# Tuning a nanobody against a DUF190 protein

The target was a DUF190 domain-containing protein from Larsenimonas, possibly just one domain of it.

Target sequence: MNGFEVLFMAPEGRRHQGEQVLEKVISLASELGINSYTRRLDTEAQGQNGRTHSAHFFELADRPEEVMFVLDDHHCNELIKVVTAAELPLFCLKRPIEYWQLGATT

Starting nanobody: QVQLQESGGGTVQPGGSLKLSCSAAPETFSSFSAVGWFRQAPGQEREFVAGINLSRGTTYYADSVKGRFTISRDNAMNAVYLQMNSVKAEDTAVYYCAAMRLEISGGRGVDYIYWGQGTQVTVSS

The predicted pose of the binder on its target:
Amino acid sequence: MNGFEVLFMAPEGRRHQGEQVLEKVISLASELGINSYTRRLDTEAQGQNGRTHSAHFFELADRPEEVMFVLDDHHCNELIKVVTAAELPLFCLKRPIEYWQLGATT
Amino acid sequence: QVQLQESGGGTVQPGGSLKLSCSAAPETFSSFSAVGWFRQAPGQEREFVAGINLSRGTTYYADSVKGRFTISRDNAMNAVYLQMNSVKAEDTAVYYCAAMRLEISGGRGVDYIYWGQGTQVTVSS
């Protein structure tokens, strides 16, 4: 199948106008009938390096969080449209992909 | 542009208590991932004292202050506090508030650290 991988990224727990931004993305997707996604929490972020940092303060930092969708062209366009209209502070990328299910079952 | 402001510094007797406060402007702490207190005595490197993750509420304390100092946040006052109890002469230092913000730039997490100007704490008889 041909479609898109769509990725939304924000710091874990990032809020905008009282709402968690990645939770809002998931909610908006659900309103469009998009209920399948992958959520990831990165284990490491590259940061500004300084002599005043301690390892313990750095370990307290938030981590980048991602929500990923695999969508056809129509759902991809609709999701990006509604997320853009919500003015959420997010990083977004979109990749054209081919995808299929291996190990077919009935 | 974010500015951190410390307050509450001063002179305190050994065994006494002092409460430091840190505020951010024009932004609130809601855009930050963590806040920490650091201190620097003359001729020494700046050292970590205590910190709090603002999303999870997780705290961490340097061994030298465990059981004596408490870090906390007040969302209503948009402030982070360092309660200093049972202070000792070695606690004499300039105390700095630091706030860390994670940003996503080009699909990568980048940590930015913002520093206050510092407030003097002097423990003397």

The site centered on a short target helix, H56 to L60, with neighboring loops and strands. Numbering is sequential along each chain, without an antibody scheme. Every structure and binding effect described here was computed rather than measured. All changes were made in the binder, each step starting from the running best.

## Step 1: S33Q/M100Y

S33 in CDR1 rested against target D62, while M100 in CDR3 packed on target F57, F58 and A61. Where S33Q/M100Y was made, predicted affinity fell sharply. No reliable pose emerged, perhaps because one or both larger side chains crowded the interface.

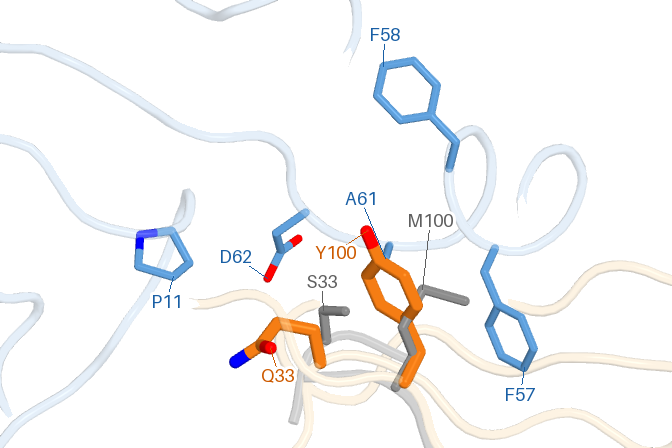
S33Q/M100Y near target F57, F58 and D62, with old side chains gray, new ones orange and target residues blue. Dashes in these pictures mark polar contacts in a single prediction; only those that persist from model to model count as bonds in the text.

## Step 2: G51P/R56I

In CDR2, G51 grazed target L60, and R56 formed a salt bridge with target E12. As far as predicted binding went, G51P/R56I was highly detrimental. The complex could not be modelled confidently. Isoleucine cannot form that bridge, and proline may have strained the backbone.

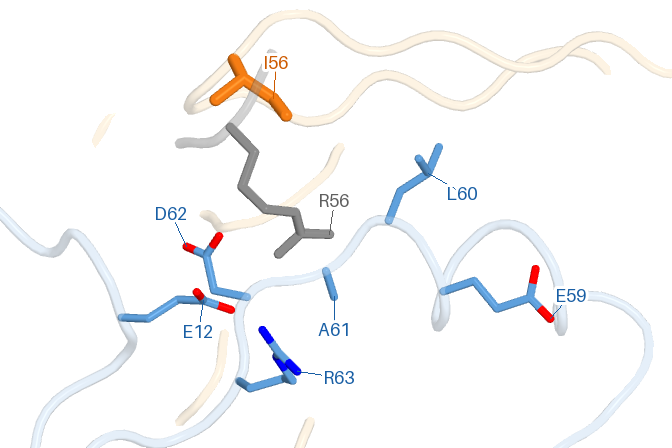
R56I beside target E12, L60 and R63.

## Step 3: D111Q/I113S

In CDR3, D111 shared a backbone hydrogen bond with target Q48, and I113 brushed target H53 and F57. With D111Q/I113S, the modelled complex seemed about as tightly bound. Q111 added bonds to the target's Q46 and D62 backbones, and S113 bonded to target N49 and H53. These may only have replaced bonds to water. The starting design stayed.

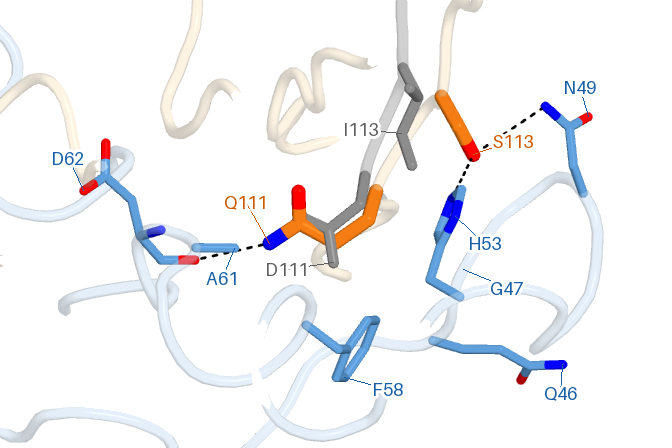
D111Q/I113S among target Q46, N49, H53 and D62.

## Step 4: D111Y/Y112T

D111, with its backbone bond to target Q48, changed alongside Y112, which only skimmed that residue. The computed binding call for D111Y/Y112T was a gain, making it the running best. Y111 kept the bond, packed on target A45 and F58, and hydrogen-bonded to target D62's backbone. T112 remained peripheral. A ring covering nonpolar surface plausibly helped, though neither change was tried alone.

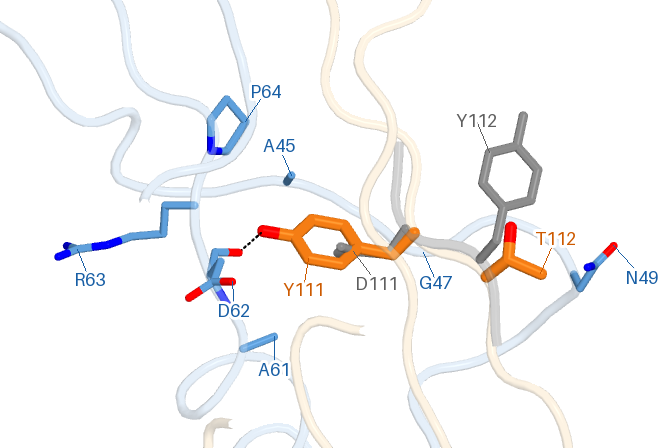
D111Y/Y112T near target A45, N49 and D62.

## Step 5: V110T/Y111R

V110 in CDR3 had no lasting contact, while Y111 lay against target A45 and F58. The V110T/Y111R variant's predicted engagement faded. T110 stayed clear of the target. R111 gained a salt bridge to target E44 and still reached F58 and D62, but lost the A45 packing and Q48 bond, apparently a poor trade.

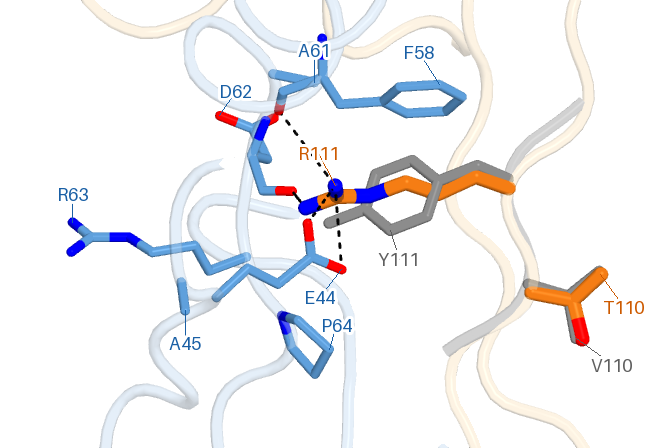
V110T/Y111R near target E44, A45 and F58.

## Step 6: N53G/A98I/G107K/G109L

N53 in CDR2 hydrogen-bonded to target L60 and D62. In CDR3, A98 packed on target F57, G107 grazed target M9 and F91, and G109 grazed target A45 and P64. For this variant, the expected strength of binding shrank drastically. No convincing pose remained. Added bulk or lost hydrogen bonds could each have been responsible.

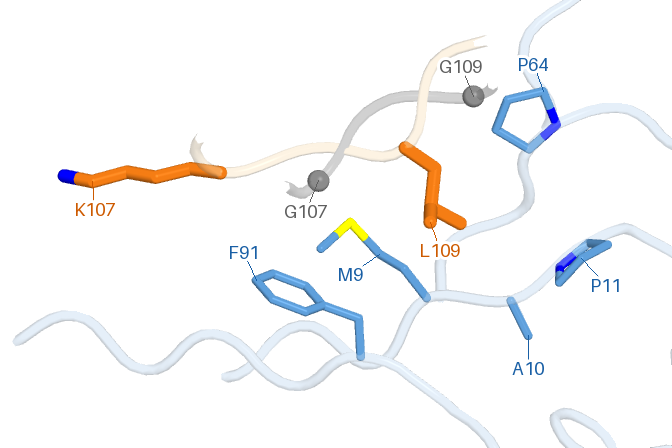
G107K/G109L near target M9, P64 and F91.

## Step 7: G51A/L102K/Y111F/I113L

G51 lightly touched target L60, and L102 in CDR3 nestled against target P11, D62, R63 and P64. Y111 bonded to target D62's backbone, and I113 packed on target F57 and F58. Where these changes were made, predicted affinity plunged, leaving no dependable pose. Lysine put charge into a packing position and phenylalanine lacked tyrosine's hydroxyl, but the cause was not isolated.

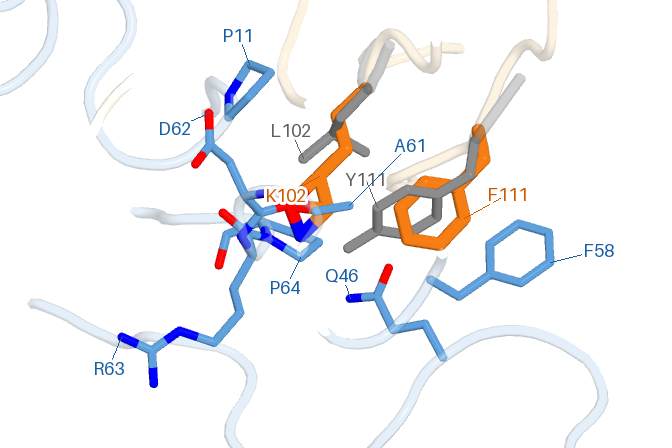
L102K/Y111F near target P11, F58, D62 and P64.

## Step 8: N53S

N53 packed on target L60 and hydrogen-bonded to its backbone and to target D62. For predicted binding, N53S was roughly neutral and was not kept. Serine preserved both L60 contacts but lost the D62 bond, suggesting that this bond was dispensable.

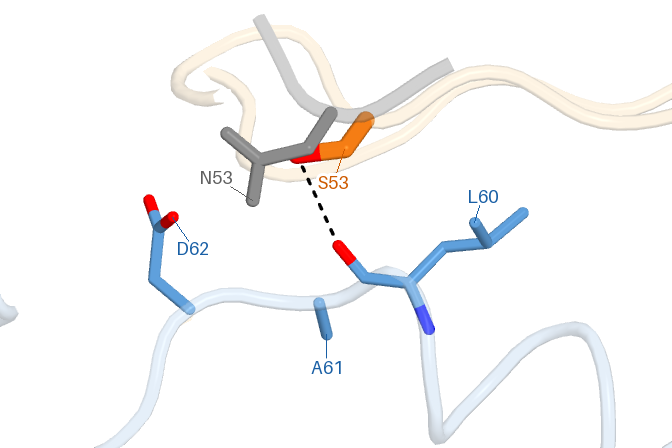
N53S beside target L60, A61 and D62.

## Step 9: S33G/G106W/G109P/V110I

S33 now hydrogen-bonded to target D62. In CDR3, G106 skimmed target F91, G109 skimmed target A45 and P64, and V110 made no regular contact. With these changes, the modelled complex seemed more tightly bound, and this became the running best.

P109 packed on target A45, while G33, W106 and I110 touched the target only lightly. Elsewhere, binder A34 and F48 gained packing on target L60. Proline may have steadied the loop, or glycine allowed closer seating, but the credit belonged to the set.

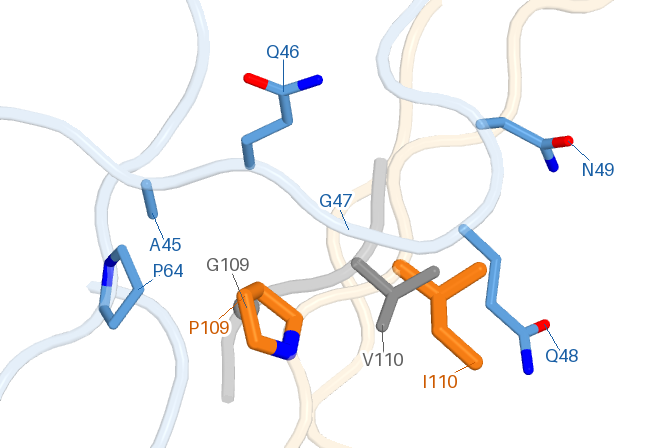
G109P/V110I near target A45, Q48 and N49.

## Step 10: G33A/V35I/G36V/G107A

In CDR1, G33 brushed target L60 and D62, and V35 and G36 brushed target F57. G107 lay lightly against target M9 and F91. The computed binding call for this set was a heavy loss, with no trustworthy pose. Every change added bulk, so some of these light contacts may have marked tight spaces.

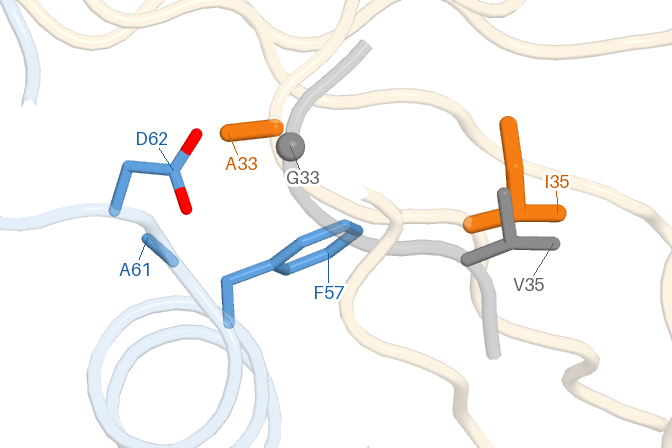
G33A/V35I near target F57, A61 and D62.

## Step 11: L102E/Y111F

L102 packed between target P11 and the D62 to P64 stretch, while Y111 bonded to target D62's backbone. The L102E/Y111F variant's predicted engagement collapsed, and its pose was unresolved. Glutamate may have been repelled by target D62. However, both charged replacements of L102 came with Y111F, so the missing hydroxyl remained an equally open explanation.

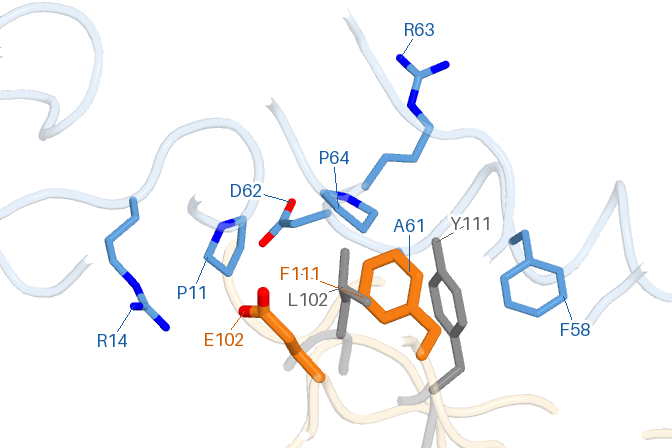
L102E/Y111F near target P11, R14, F58 and D62.

## Step 12: Y60L

Binder Y60 in CDR2 packed on target H56 and L60. For the Y60L variant, the expected strength of binding persisted. Leucine covered both residues and reached target E59, suggesting that nonpolar packing sufficed here without a ring. The running best kept tyrosine.

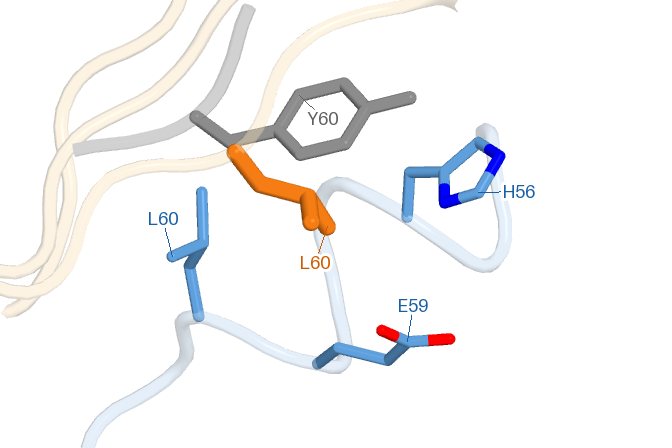
Y60L against target H56, E59 and L60.

## Step 13: F32L

F32 in CDR1 had no sustained contact with the target. Where F32L was made, predicted affinity climbed, and the change was carried forward. Leucine made no sustained contact either, but binder S55 gained a hydrogen bond to target E12's backbone, and binder R56 packed on E12. Binder R101 also approached the like-charged target R14. The effect was presumably indirect, perhaps through resettled loops.

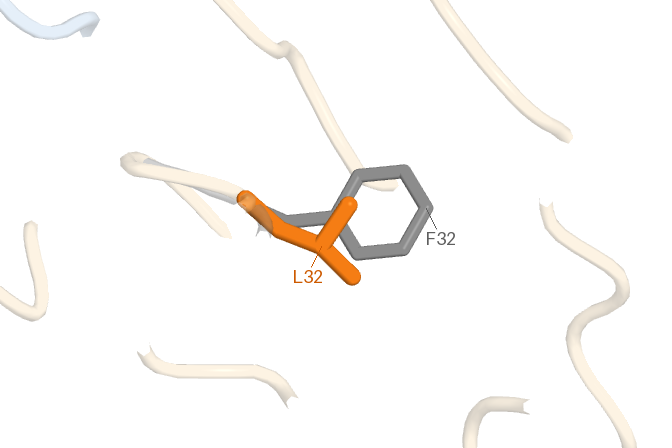
F32L, with no target residue close enough to draw.

## Step 14: I113L

By now, I113 had no consistent target contact. As far as modelled binding went, I113L was about neutral and was left behind. Leucine packed on target T52 and F57, but binder M100 lost its contact with target F58, possibly cancelling any benefit.

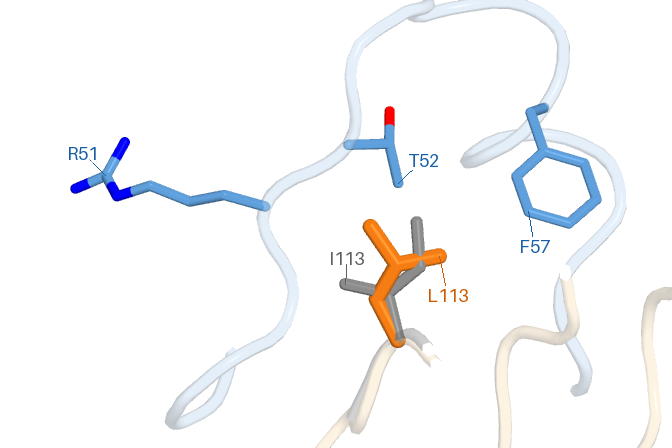
I113L near target R51, T52 and F57.

## Step 15: G33P/W106M

G33 just reached target D62, and W106 just reached target F91. With G33P/W106M, the predicted complex seemed far more loosely bound. P33 packed on target P11, while M106 lost steady contact. Binder S55 lost its bonds to target E12 and D62, and binder F48 its packing on target L60. Proline may have shifted the binder's seating, though W106M could have contributed.

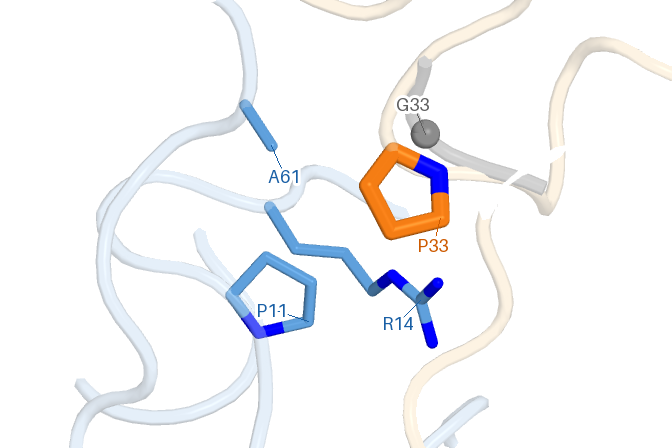
G33P near target P11, R14 and A61, with the old binder laid onto the new pose.

## Step 16: G33S/E103G/I110E/T112Y

G33 grazed target D62. In CDR3, E103 formed a salt bridge with target R14, while I110 and T112 skimmed target Q48 and N49, respectively. The computed binding call for this set was a large loss, with no credible pose. S33 and Y112 had both been tolerated in the starting design, so the removed bridge or the new charge at 110 seemed likelier causes.

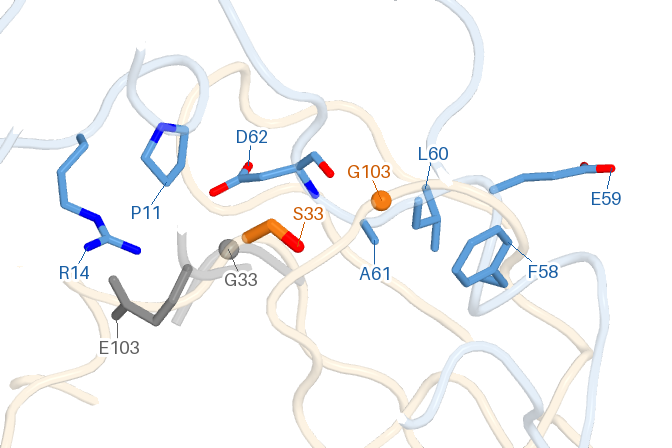
G33S/E103G near target P11, R14 and D62, with the variant laid onto the earlier design's pose.

## The final design

The overall best came from step 13 and carried F32L/S33G/G106W/G109P/V110I/D111Y/Y112T. It was predicted to bind far better than the start, with moderate confidence in its interface.

Final nanobody: QVQLQESGGGTVQPGGSLKLSCSAAPETFSSLGAVGWFRQAPGQEREFVAGINLSRGTTYYADSVKGRFTISRDNAMNAVYLQMNSVKAEDTAVYYCAAMRLEISWGRPIYTIYWGQGTQVTVSS

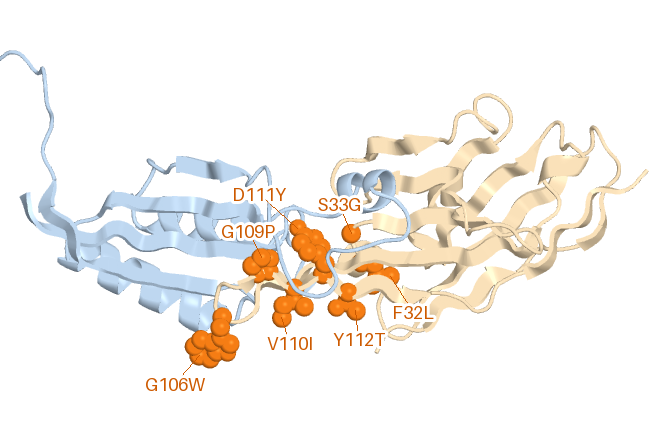
The final complex, with the target pale blue, the binder pale orange and side chains that differ from the start as orange spheres.

## What this target wants

The predictions favored nonpolar cover for the target helix. Binder F38, F48, A98 and M100 surrounded target F57, while tyrosine or leucine at binder position 60 covered target H56 and L60. Binder L102 and I104 covered target P11 and P64. Several of these residues were never varied, so their support came from contacts alone.

At binder position 111, the models preferred tyrosine, which combined packing with hydrogen bonding. The best design also paired binder R56 with target E12 and binder E103 with target R14, and placed small polar residues at 53 and 55. Leucine at 32 was the only improvement isolated, while G33 and P109 succeeded as part of a group.

The predictions argued for caution with bulk or proline at binder positions 33 and 51, charge at 102, loss of the hydroxyl at 111, and removal of either salt bridge, although each of those warnings came from combined changes. Extra polar contacts did not by themselves ensure tighter predicted binding.